# Nanobody substitutions against a DUF4398 domain-containing protein

The target is a DUF4398 domain-containing protein: MEFQVKKAVILTLIFFLIGCHNSELKRLNNDLKNLEQKEQELAKEAEKAVENCDNAVQKFKDEEKQNKDNAQEFAKAAAEICQSSVDYKEKQLEVAEKILLVQVEIIAEESKGK

The starting nanobody, numbered sequentially along its chain: QVQLQESGGGLVQAGGSLRLSCAASGSISSRSFTTWYRQAPGKQREWVATMFSNGQGLYASSVEGRFTLSRDNAKNTVYLQMNSLKPEDTAVYYCNLSYRGEEYWGQGTQVTVSS

In silico complex, binder last:
Amino acid sequence: MEFQVKKAVILTLIFFLIGCHNSELKRLNNDLKNLEQKEQELAKEAEKAVENCDNAVQKFKDEEKQNKDNAQEFAKAAAEICQSSVDYKEKQLEVAEKILLVQVEIIAEESKGK
Amino acid sequence: QVQLQESGGGLVQAGGSLRLSCAASGSISSRSFTTWYRQAPGKQREWVATMFSNGQGLYASSVEGRFTLSRDNAKNTVYLQMNSLKPEDTAVYYCNLSYRGEEYWGQGTQVTVSS
Repeated sequence: MEFQVKKAVILTLIFFLIGCHNSELKRLNNDLKNLEQKEQELAKEAEKAVENCDNAVQKFKDEEKQNKDNAQEFAKAAAEICQSSVDYKEKQLEVAEKILLVQVEIIAEESKGK
Repeated sequence: QVQLQESGGGLVQAGGSLRLSCAASGSISSRSFTTWYRQAPGKQREWVATMFSNGQGLYASSVEGRFTLSRDNAKNTVYLQMNSLKPEDTAVYYCNLSYRGEEYWGQGTQVTVSS
């Protein structure tokens, strides 16, 4: 009786820990998937922002050669457009850091099951 | 409320150097960027250089290679190092700080380059 009760208690604790472990891994993997999707969306926006910045700088330089009086409006536009590309790069770094942290948590959670 | 204070202007001979400062006070976003403009008497204001929030600079062709932007984040100050100055660099220099469409201006500092 006492020997079978101790076995049942140990098995119950093992199943509970496995269930909590599997649920946590599922949550972490879902978080990673969502962050990776956000990273892909940001990469598209960042690439477009870099292209827009390059085009704005080229347009400013072309106007500067041909008509300096009009170049000031293009300089202001280029500054604002290029600052936007800097902002997207910073957002990419923030998401990349979050992805790394979640990956570390997944590794740690997997080692509990081994 | 952001306030800007330019300094470092003065009289210098052609070929000389000056360093302008744009010191910002108040609550300043790390995403803001700083632009230098200049205005000579009887002329329209001219864009000179922009320092983006990541510290990279973009320069007007008339000053590229002679002027250099730098920054001291501890002092919330952007510098414009002006080397190989020419009489045509004579102007009042203004700094502008921009964040999300809001702009702040300093009062300007006079730079005079004699031949």

All structures and outcomes here are computed by a structural model, so they are plausible predictions that no measurement has verified.

## Step 1: T50S

Binder T50, in CDR2, rests against target A79. What happens when it becomes serine?

Result: The modelled interface deteriorates sharply, and no reliable pose emerges. Serine keeps the hydroxyl but lacks threonine's methyl group, which probably helps fill the space over the small A79.

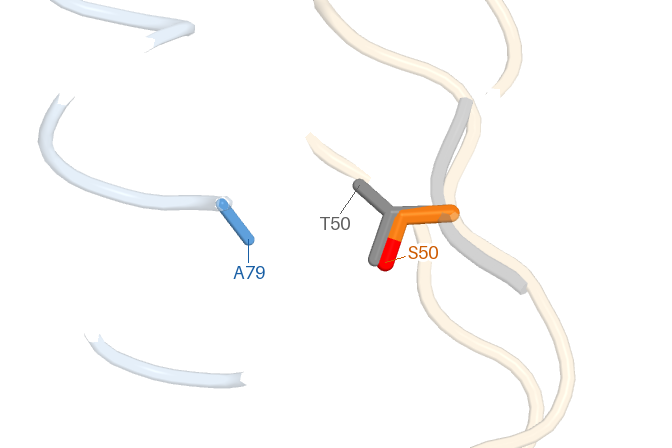
T50S overlaid on the parent's pose near target A79, with the old side chain gray, the new one orange and target residues blue. In every panel, a dashed line is a polar contact in that particular model; a bond that most other predictions lack is treated as absent in the text.

## Step 2: R31H and S53N

Binder R31 in CDR1 forms salt bridges with target D87 and E90, while binder S53 in CDR2 hydrogen-bonds to target Q83 through backbone and side chain. How do histidine and asparagine fare in their places?

Result: The pair is inferior by the score, and its placement is uncertain. This step alone cannot show which substitution is responsible.

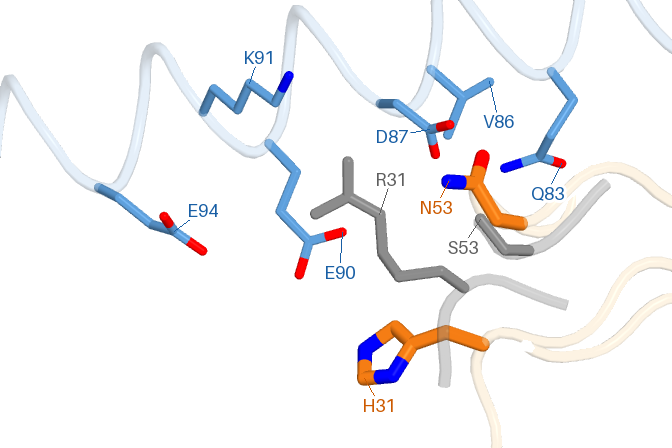
R31H and S53N overlaid on the parent's pose, near target Q83, D87 and E90.

## Step 3: R31Y

What follows if binder R31, the partner of target D87 and E90, becomes tyrosine?

Result: The modelled interface deteriorates, with no dependable pose. The long, neutral ring cannot form salt bridges and may be the wrong shape to replace them with hydrogen bonds.

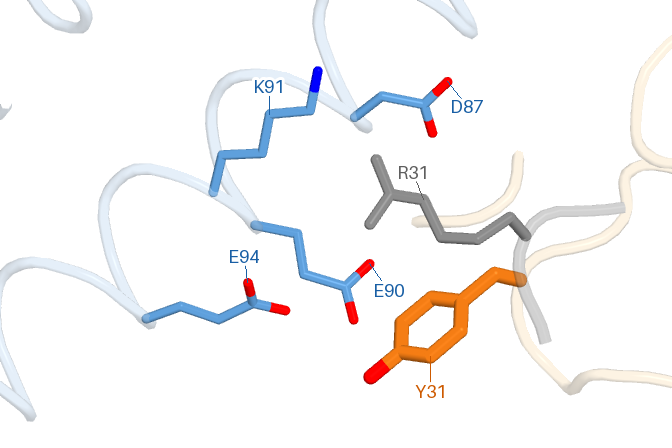
R31Y overlaid on the parent's pose, near target D87, E90, K91 and E94.

## Step 4: F52N

Binder F52 in CDR2 lies against target A79, C82 and Q83. What does asparagine do here?

Result: The variant is far inferior by the score and cannot be placed with confidence. A short, polar amide is probably a poor cover for this largely nonpolar patch of helix.

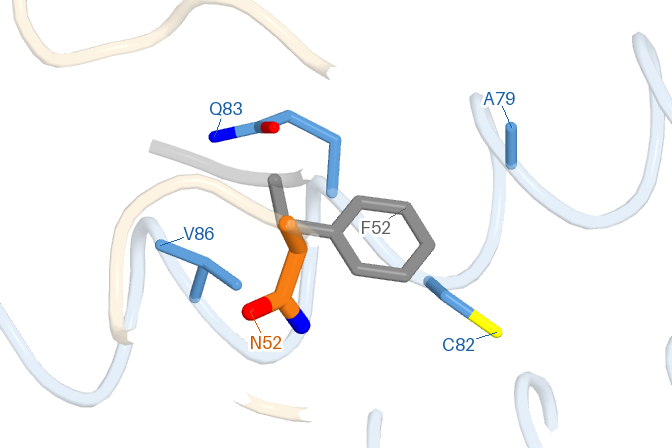
F52N with target A79, C82, Q83 and V86.

## Step 5: S53T

Binder S53 hydrogen-bonds to target Q83. How does threonine, which keeps the hydroxyl and adds a methyl group, compare?

Result: It is inferior by the score, and its contacts are uncertain. Since the hydroxyl remains, crowding by the added branch is a likely cause.

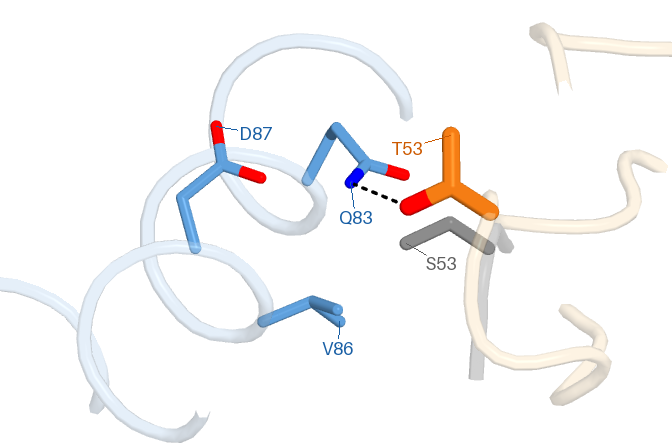
S53T with target Q83, V86 and D87.

## Step 6: S53R and N54M

In the binder's CDR2, S53 bonds to target Q83 and N54 leans on target V86. What comes of replacing them with arginine and methionine?

Result: The modelled interface deteriorates greatly, leaving no trustworthy pose. The longer side chains may not fit where the loop meets the helix, though their effects cannot be separated.

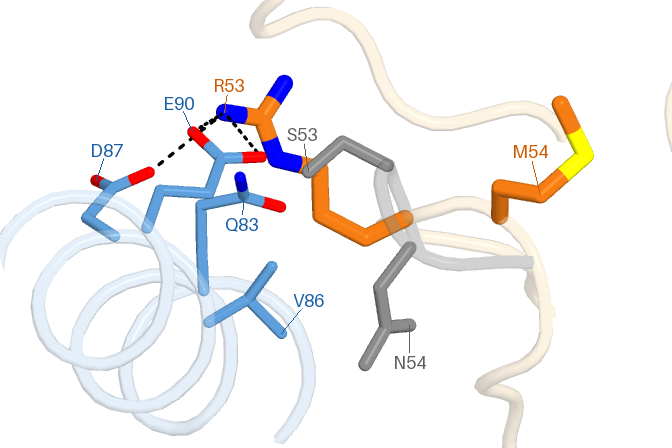
S53R and N54M with target Q83, V86, D87 and E90.

## Step 7: F33E

Binder F33 in CDR1 sits against target E80 and Q83. How does glutamate fare in its place?

Result: The variant is inferior by the score and has no well-defined pose. Glutamate gives up the ring's packing surface and probably brings a negative charge too near E80. The starting design is still the parent.

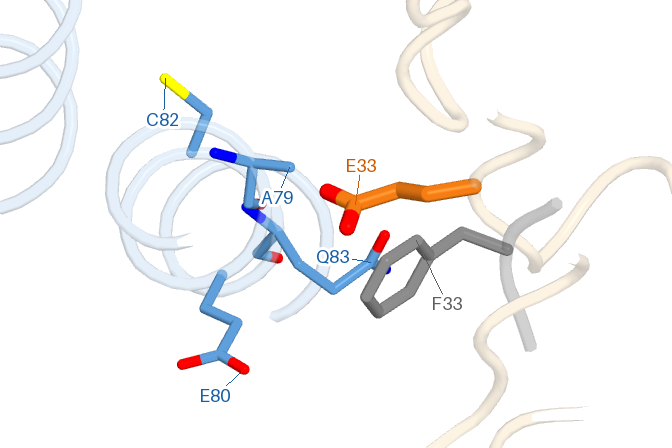
F33E with target A79, E80, C82 and Q83.

## Step 8: R31H

Binder R31 pairs with the charges of target D87 and E90. What happens when histidine replaces it and nothing else changes?

Result: The modelled interface improves, and R31H is carried forward. Binder H31 hydrogen-bonds to both acids and packs against D87, suggesting that a compact polar ring can stand in for the salt bridges.

The pose also shifts. Binder S30 gains hydrogen bonds to target Q83 and E90, and binder F33 reaches target K76. Meanwhile Q83 loses its packing with binder F33 and F52 and its backbone bond with binder S53. The gain may come from this whole rearrangement, and it points to S53N as the likely liability in step 2.

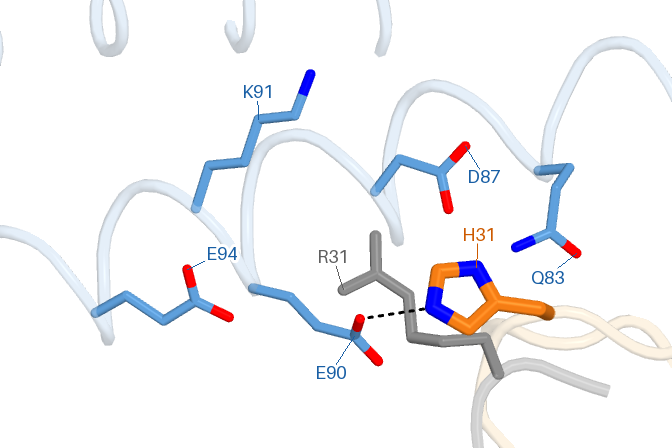
R31H with target Q83, D87, E90, K91 and E94.

## Step 9: L58D

In the new parent, binder L58 of CDR2 nestles against target F60 and A75. What is the effect of aspartate?

Result: By the score it is far inferior, and no convincing pose is found. Burying a carboxylate against nonpolar residues would cost it its surrounding water without offering a polar partner.

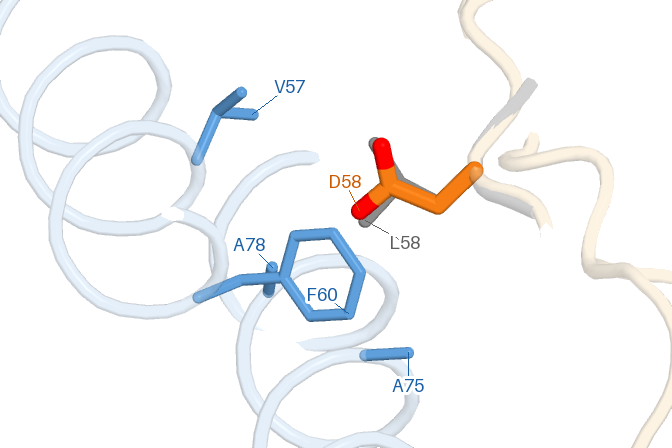
L58D overlaid on the parent's pose, near target V57, F60, A75 and A78.

## Step 10: N54V

Binder N54 only grazes target C53, C82, S85 and V86. How does valine compare?

Result: The modelled interface deteriorates severely, and the pose is unresolved. Such light contacts do not explain the loss. Perhaps the loop needs a backbone shape that asparagine allows and branched valine resists.

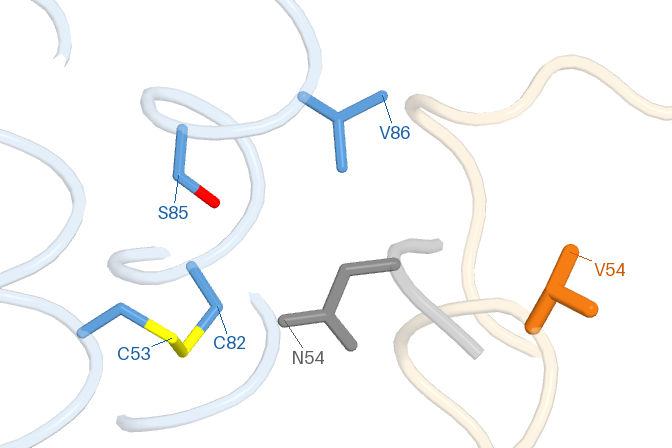
N54V overlaid on the parent's pose, near target C53, C82, S85 and V86.

## Step 11: S30D and F33I

Binder S30 in CDR1 makes a backbone hydrogen bond with target Q83 and another bond with E90, while binder F33 covers target K76, A79 and E80. What do aspartate and isoleucine do in their places?

Result: Together they are far inferior by the score, with no reliable placement. Aspartate might be repelled by E90, and isoleucine might fit poorly where the ring lies, but neither is tested alone.

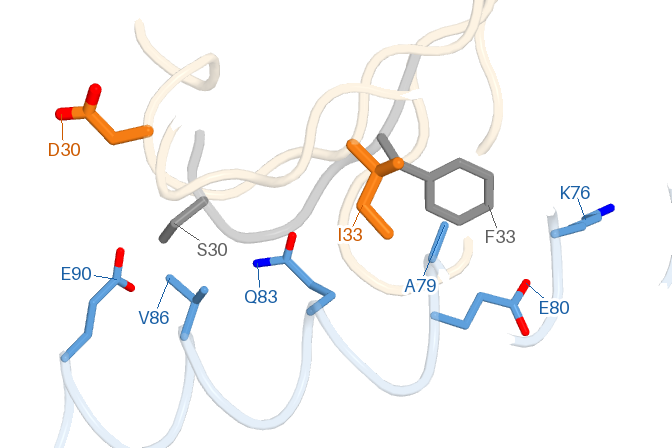
S30D and F33I with target K76, A79, E80, Q83 and E90.

## Step 12: F33L and Q56G

Binder F33 contacts target K76, A79 and E80, and binder Q56 in CDR2 brushes target C53, V57 and C82. What if they become leucine and glycine?

Result: The variant is about level by the score, so the parent stays. Binder L33 lies against target A79, E80 and Q83, while G56 makes no lasting contact.

In the shifted pose, binder T50 and N54 pack against target A79 and V86 respectively, and binder S53 regains its backbone bond to Q83. However, binder S30 loses its hydrogen bonds and binder W47 leaves target A71. These gains and losses may cancel.

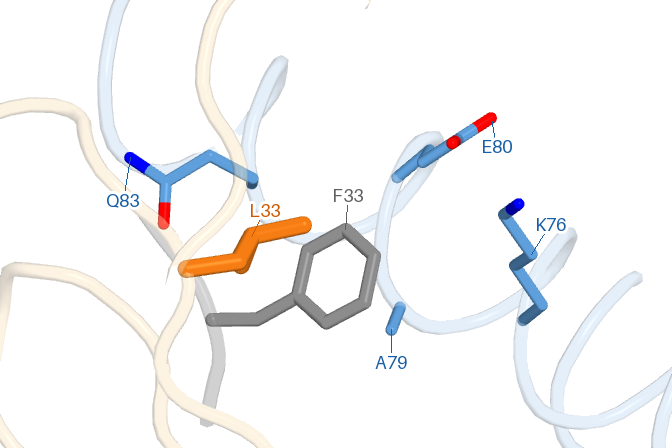
F33L with target K76, A79, E80 and Q83.

## Step 13: T50N and S53D

Binder T50 lightly touches target A75 and A79, and binder S53 hydrogen-bonds to target Q83. How do asparagine and aspartate fare there?

Result: The modelled interface deteriorates markedly, and no clear pose remains. Both positions are sensitive even to conservative changes in earlier steps, so either substitution could be responsible.

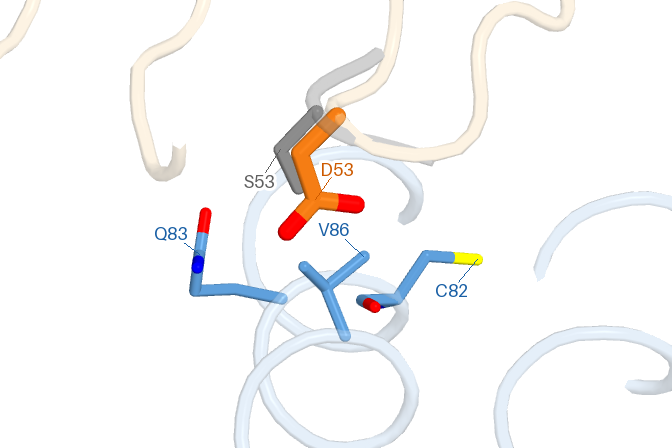
S53D overlaid on the parent's pose, near target C82, Q83 and V86.

## Step 14: F33Y and S98N

Binder F33 rests on target K76, A79 and E80, whereas binder S98 in CDR3 has no consistent target contact. What follows when they become tyrosine and asparagine?

Result: The pair is superior by the score, and both substitutions enter the parent. Binder Y33 packs against A79 and E80 and adds a hydrogen bond to E80. Binder N98 still lacks a steady partner, and binder S61 loses a hydrogen bond to target K68. The tyrosine hydroxyl is a plausible source of the gain, but an indirect effect of N98 cannot be excluded.

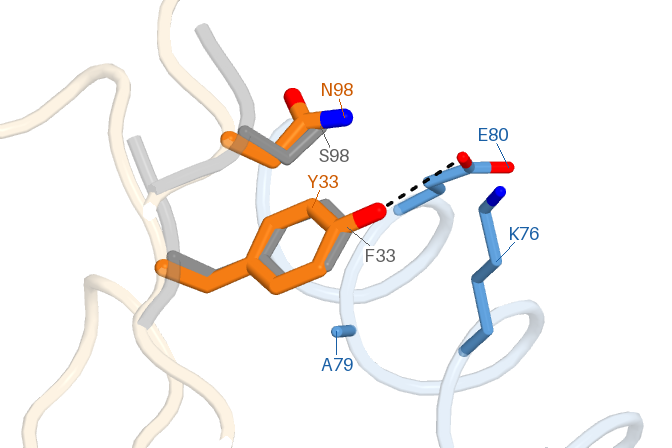
F33Y and S98N with target K76, A79 and E80.

## Step 15: H31R

Binder H31 hydrogen-bonds to target D87 and E90. What does a return to arginine do in this parent?

Result: The modelled interface holds about steady, and H31 is kept. Arginine forms a salt bridge with D87 and lies against target Q83, while binder framework residue Y37 gains a hydrogen bond to target Q72. Histidine's advantage in step 8 therefore seems to depend on the surrounding sequence.

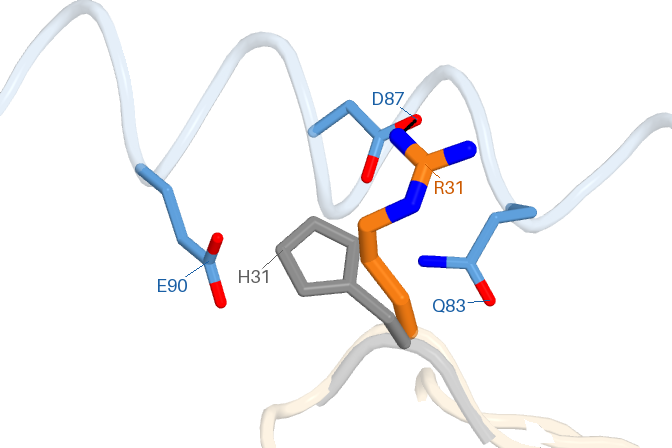
H31R with target Q83, D87 and E90.

## Step 16: S30H

Binder S30 has a backbone hydrogen bond with target Q83 and a side-chain bond with target E90. How does histidine compare?

Result: The two are comparable by the score, and serine stays. Binder H30 keeps the backbone bond but loses the one to E90, which suggests that the latter contributes little.

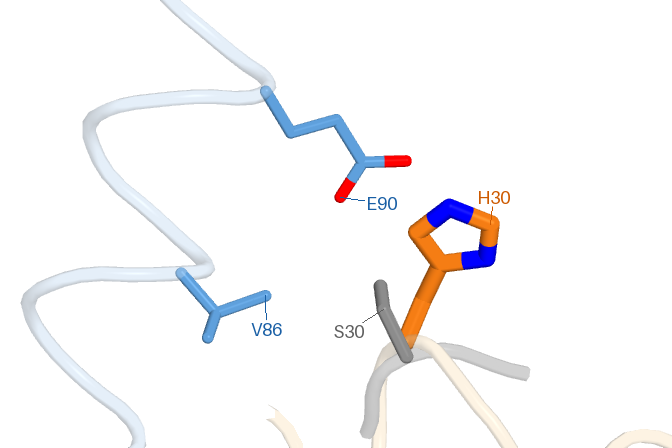
S30H with target V86 and E90.

## Step 17: S53I

What happens when binder S53, hydrogen-bonded to target Q83, becomes isoleucine?

Result: The variant is far inferior by the score and has no credible pose. Isoleucine adds branched bulk and removes the hydroxyl, so the outcome fits the idea that this site needs a small polar residue.

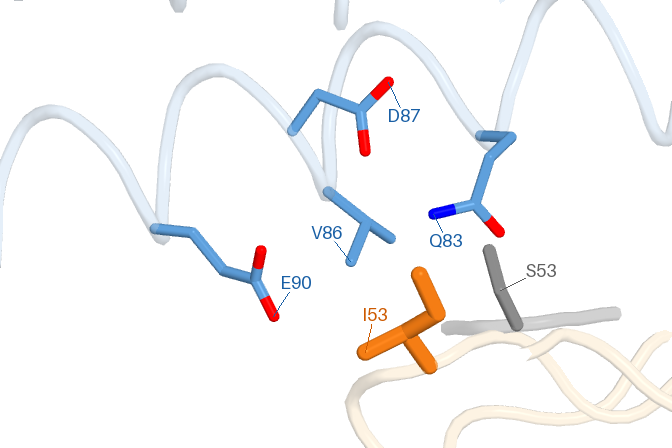
S53I with target Q83, V86, D87 and E90.

## Step 18: F52M

Binder F52 now covers target A78, A79 and C82. What does methionine do here?

Result: The modelled interface improves, and F52M is kept. Binder M52 covers the same residues, and binder Y37 gains a hydrogen bond to target Q72. Unlike asparagine in step 4, methionine is nonpolar, and its flexible chain may follow the helix more closely than a rigid ring.

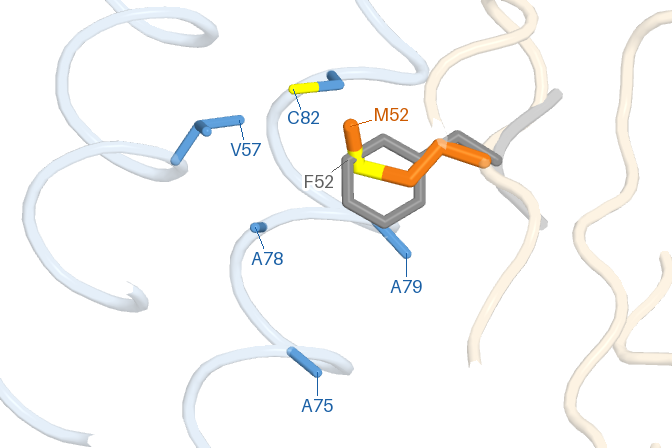
F52M with target V57, A75, A78, A79 and C82.

## What the predictions favor

The best design carries R31H, F33Y, F52M and S98N. It is far superior to the starting nanobody by the score, although its interface is predicted with only moderate confidence.

Its sequence is: QVQLQESGGGLVQAGGSLRLSCAASGSISSHSYTTWYRQAPGKQREWVATMMSNGQGLYASSVEGRFTLSRDNAKNTVYLQMNSLKPEDTAVYYCNLNYRGEEYWGQGTQVTVSS

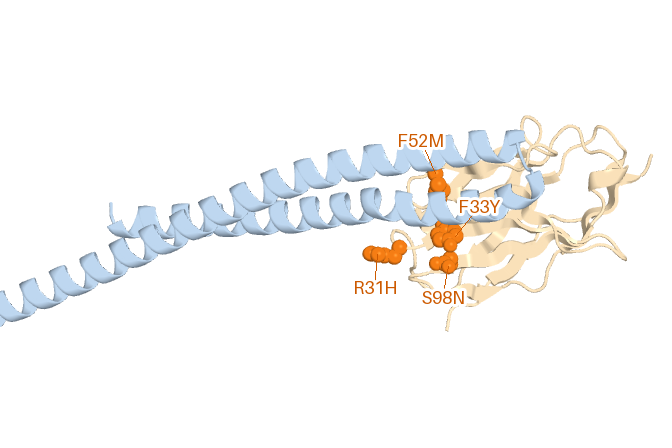
The final complex, with the target pale blue, the binder pale orange and side chains that differ from the start as orange spheres.

The predictions favor nonpolar cover for the middle of this helical site. Binder M52 lies over target A78, A79 and C82, binder L58 over target V57, F60 and A75, and binder framework residue W47 over target F60, A71, Q72 and A75.

Polar contacts surround this core. Binder Y33 bonds to target E80, binder S53 to target Q83, binder S30 to target Q83 and E90, and binder Y37 to target Q72. In the final model, binder S61 bonds to target E64 and again to K68, and binder E103 forms a salt bridge with target K76. Binder E64 lies near target E64, a possible repulsion that remains untested.

On the binder, the predictions favor histidine or arginine over tyrosine at 31, an uncharged packing residue such as tyrosine at 33, and a flexible nonpolar chain at 52. They also favor keeping T50, S53, N54 and L58. The changes to avoid, because they are expected to weaken binding, are an acid at 33 or 58, serine at 50, a short polar residue at 52, valine at 54, and side chains larger than serine at 53.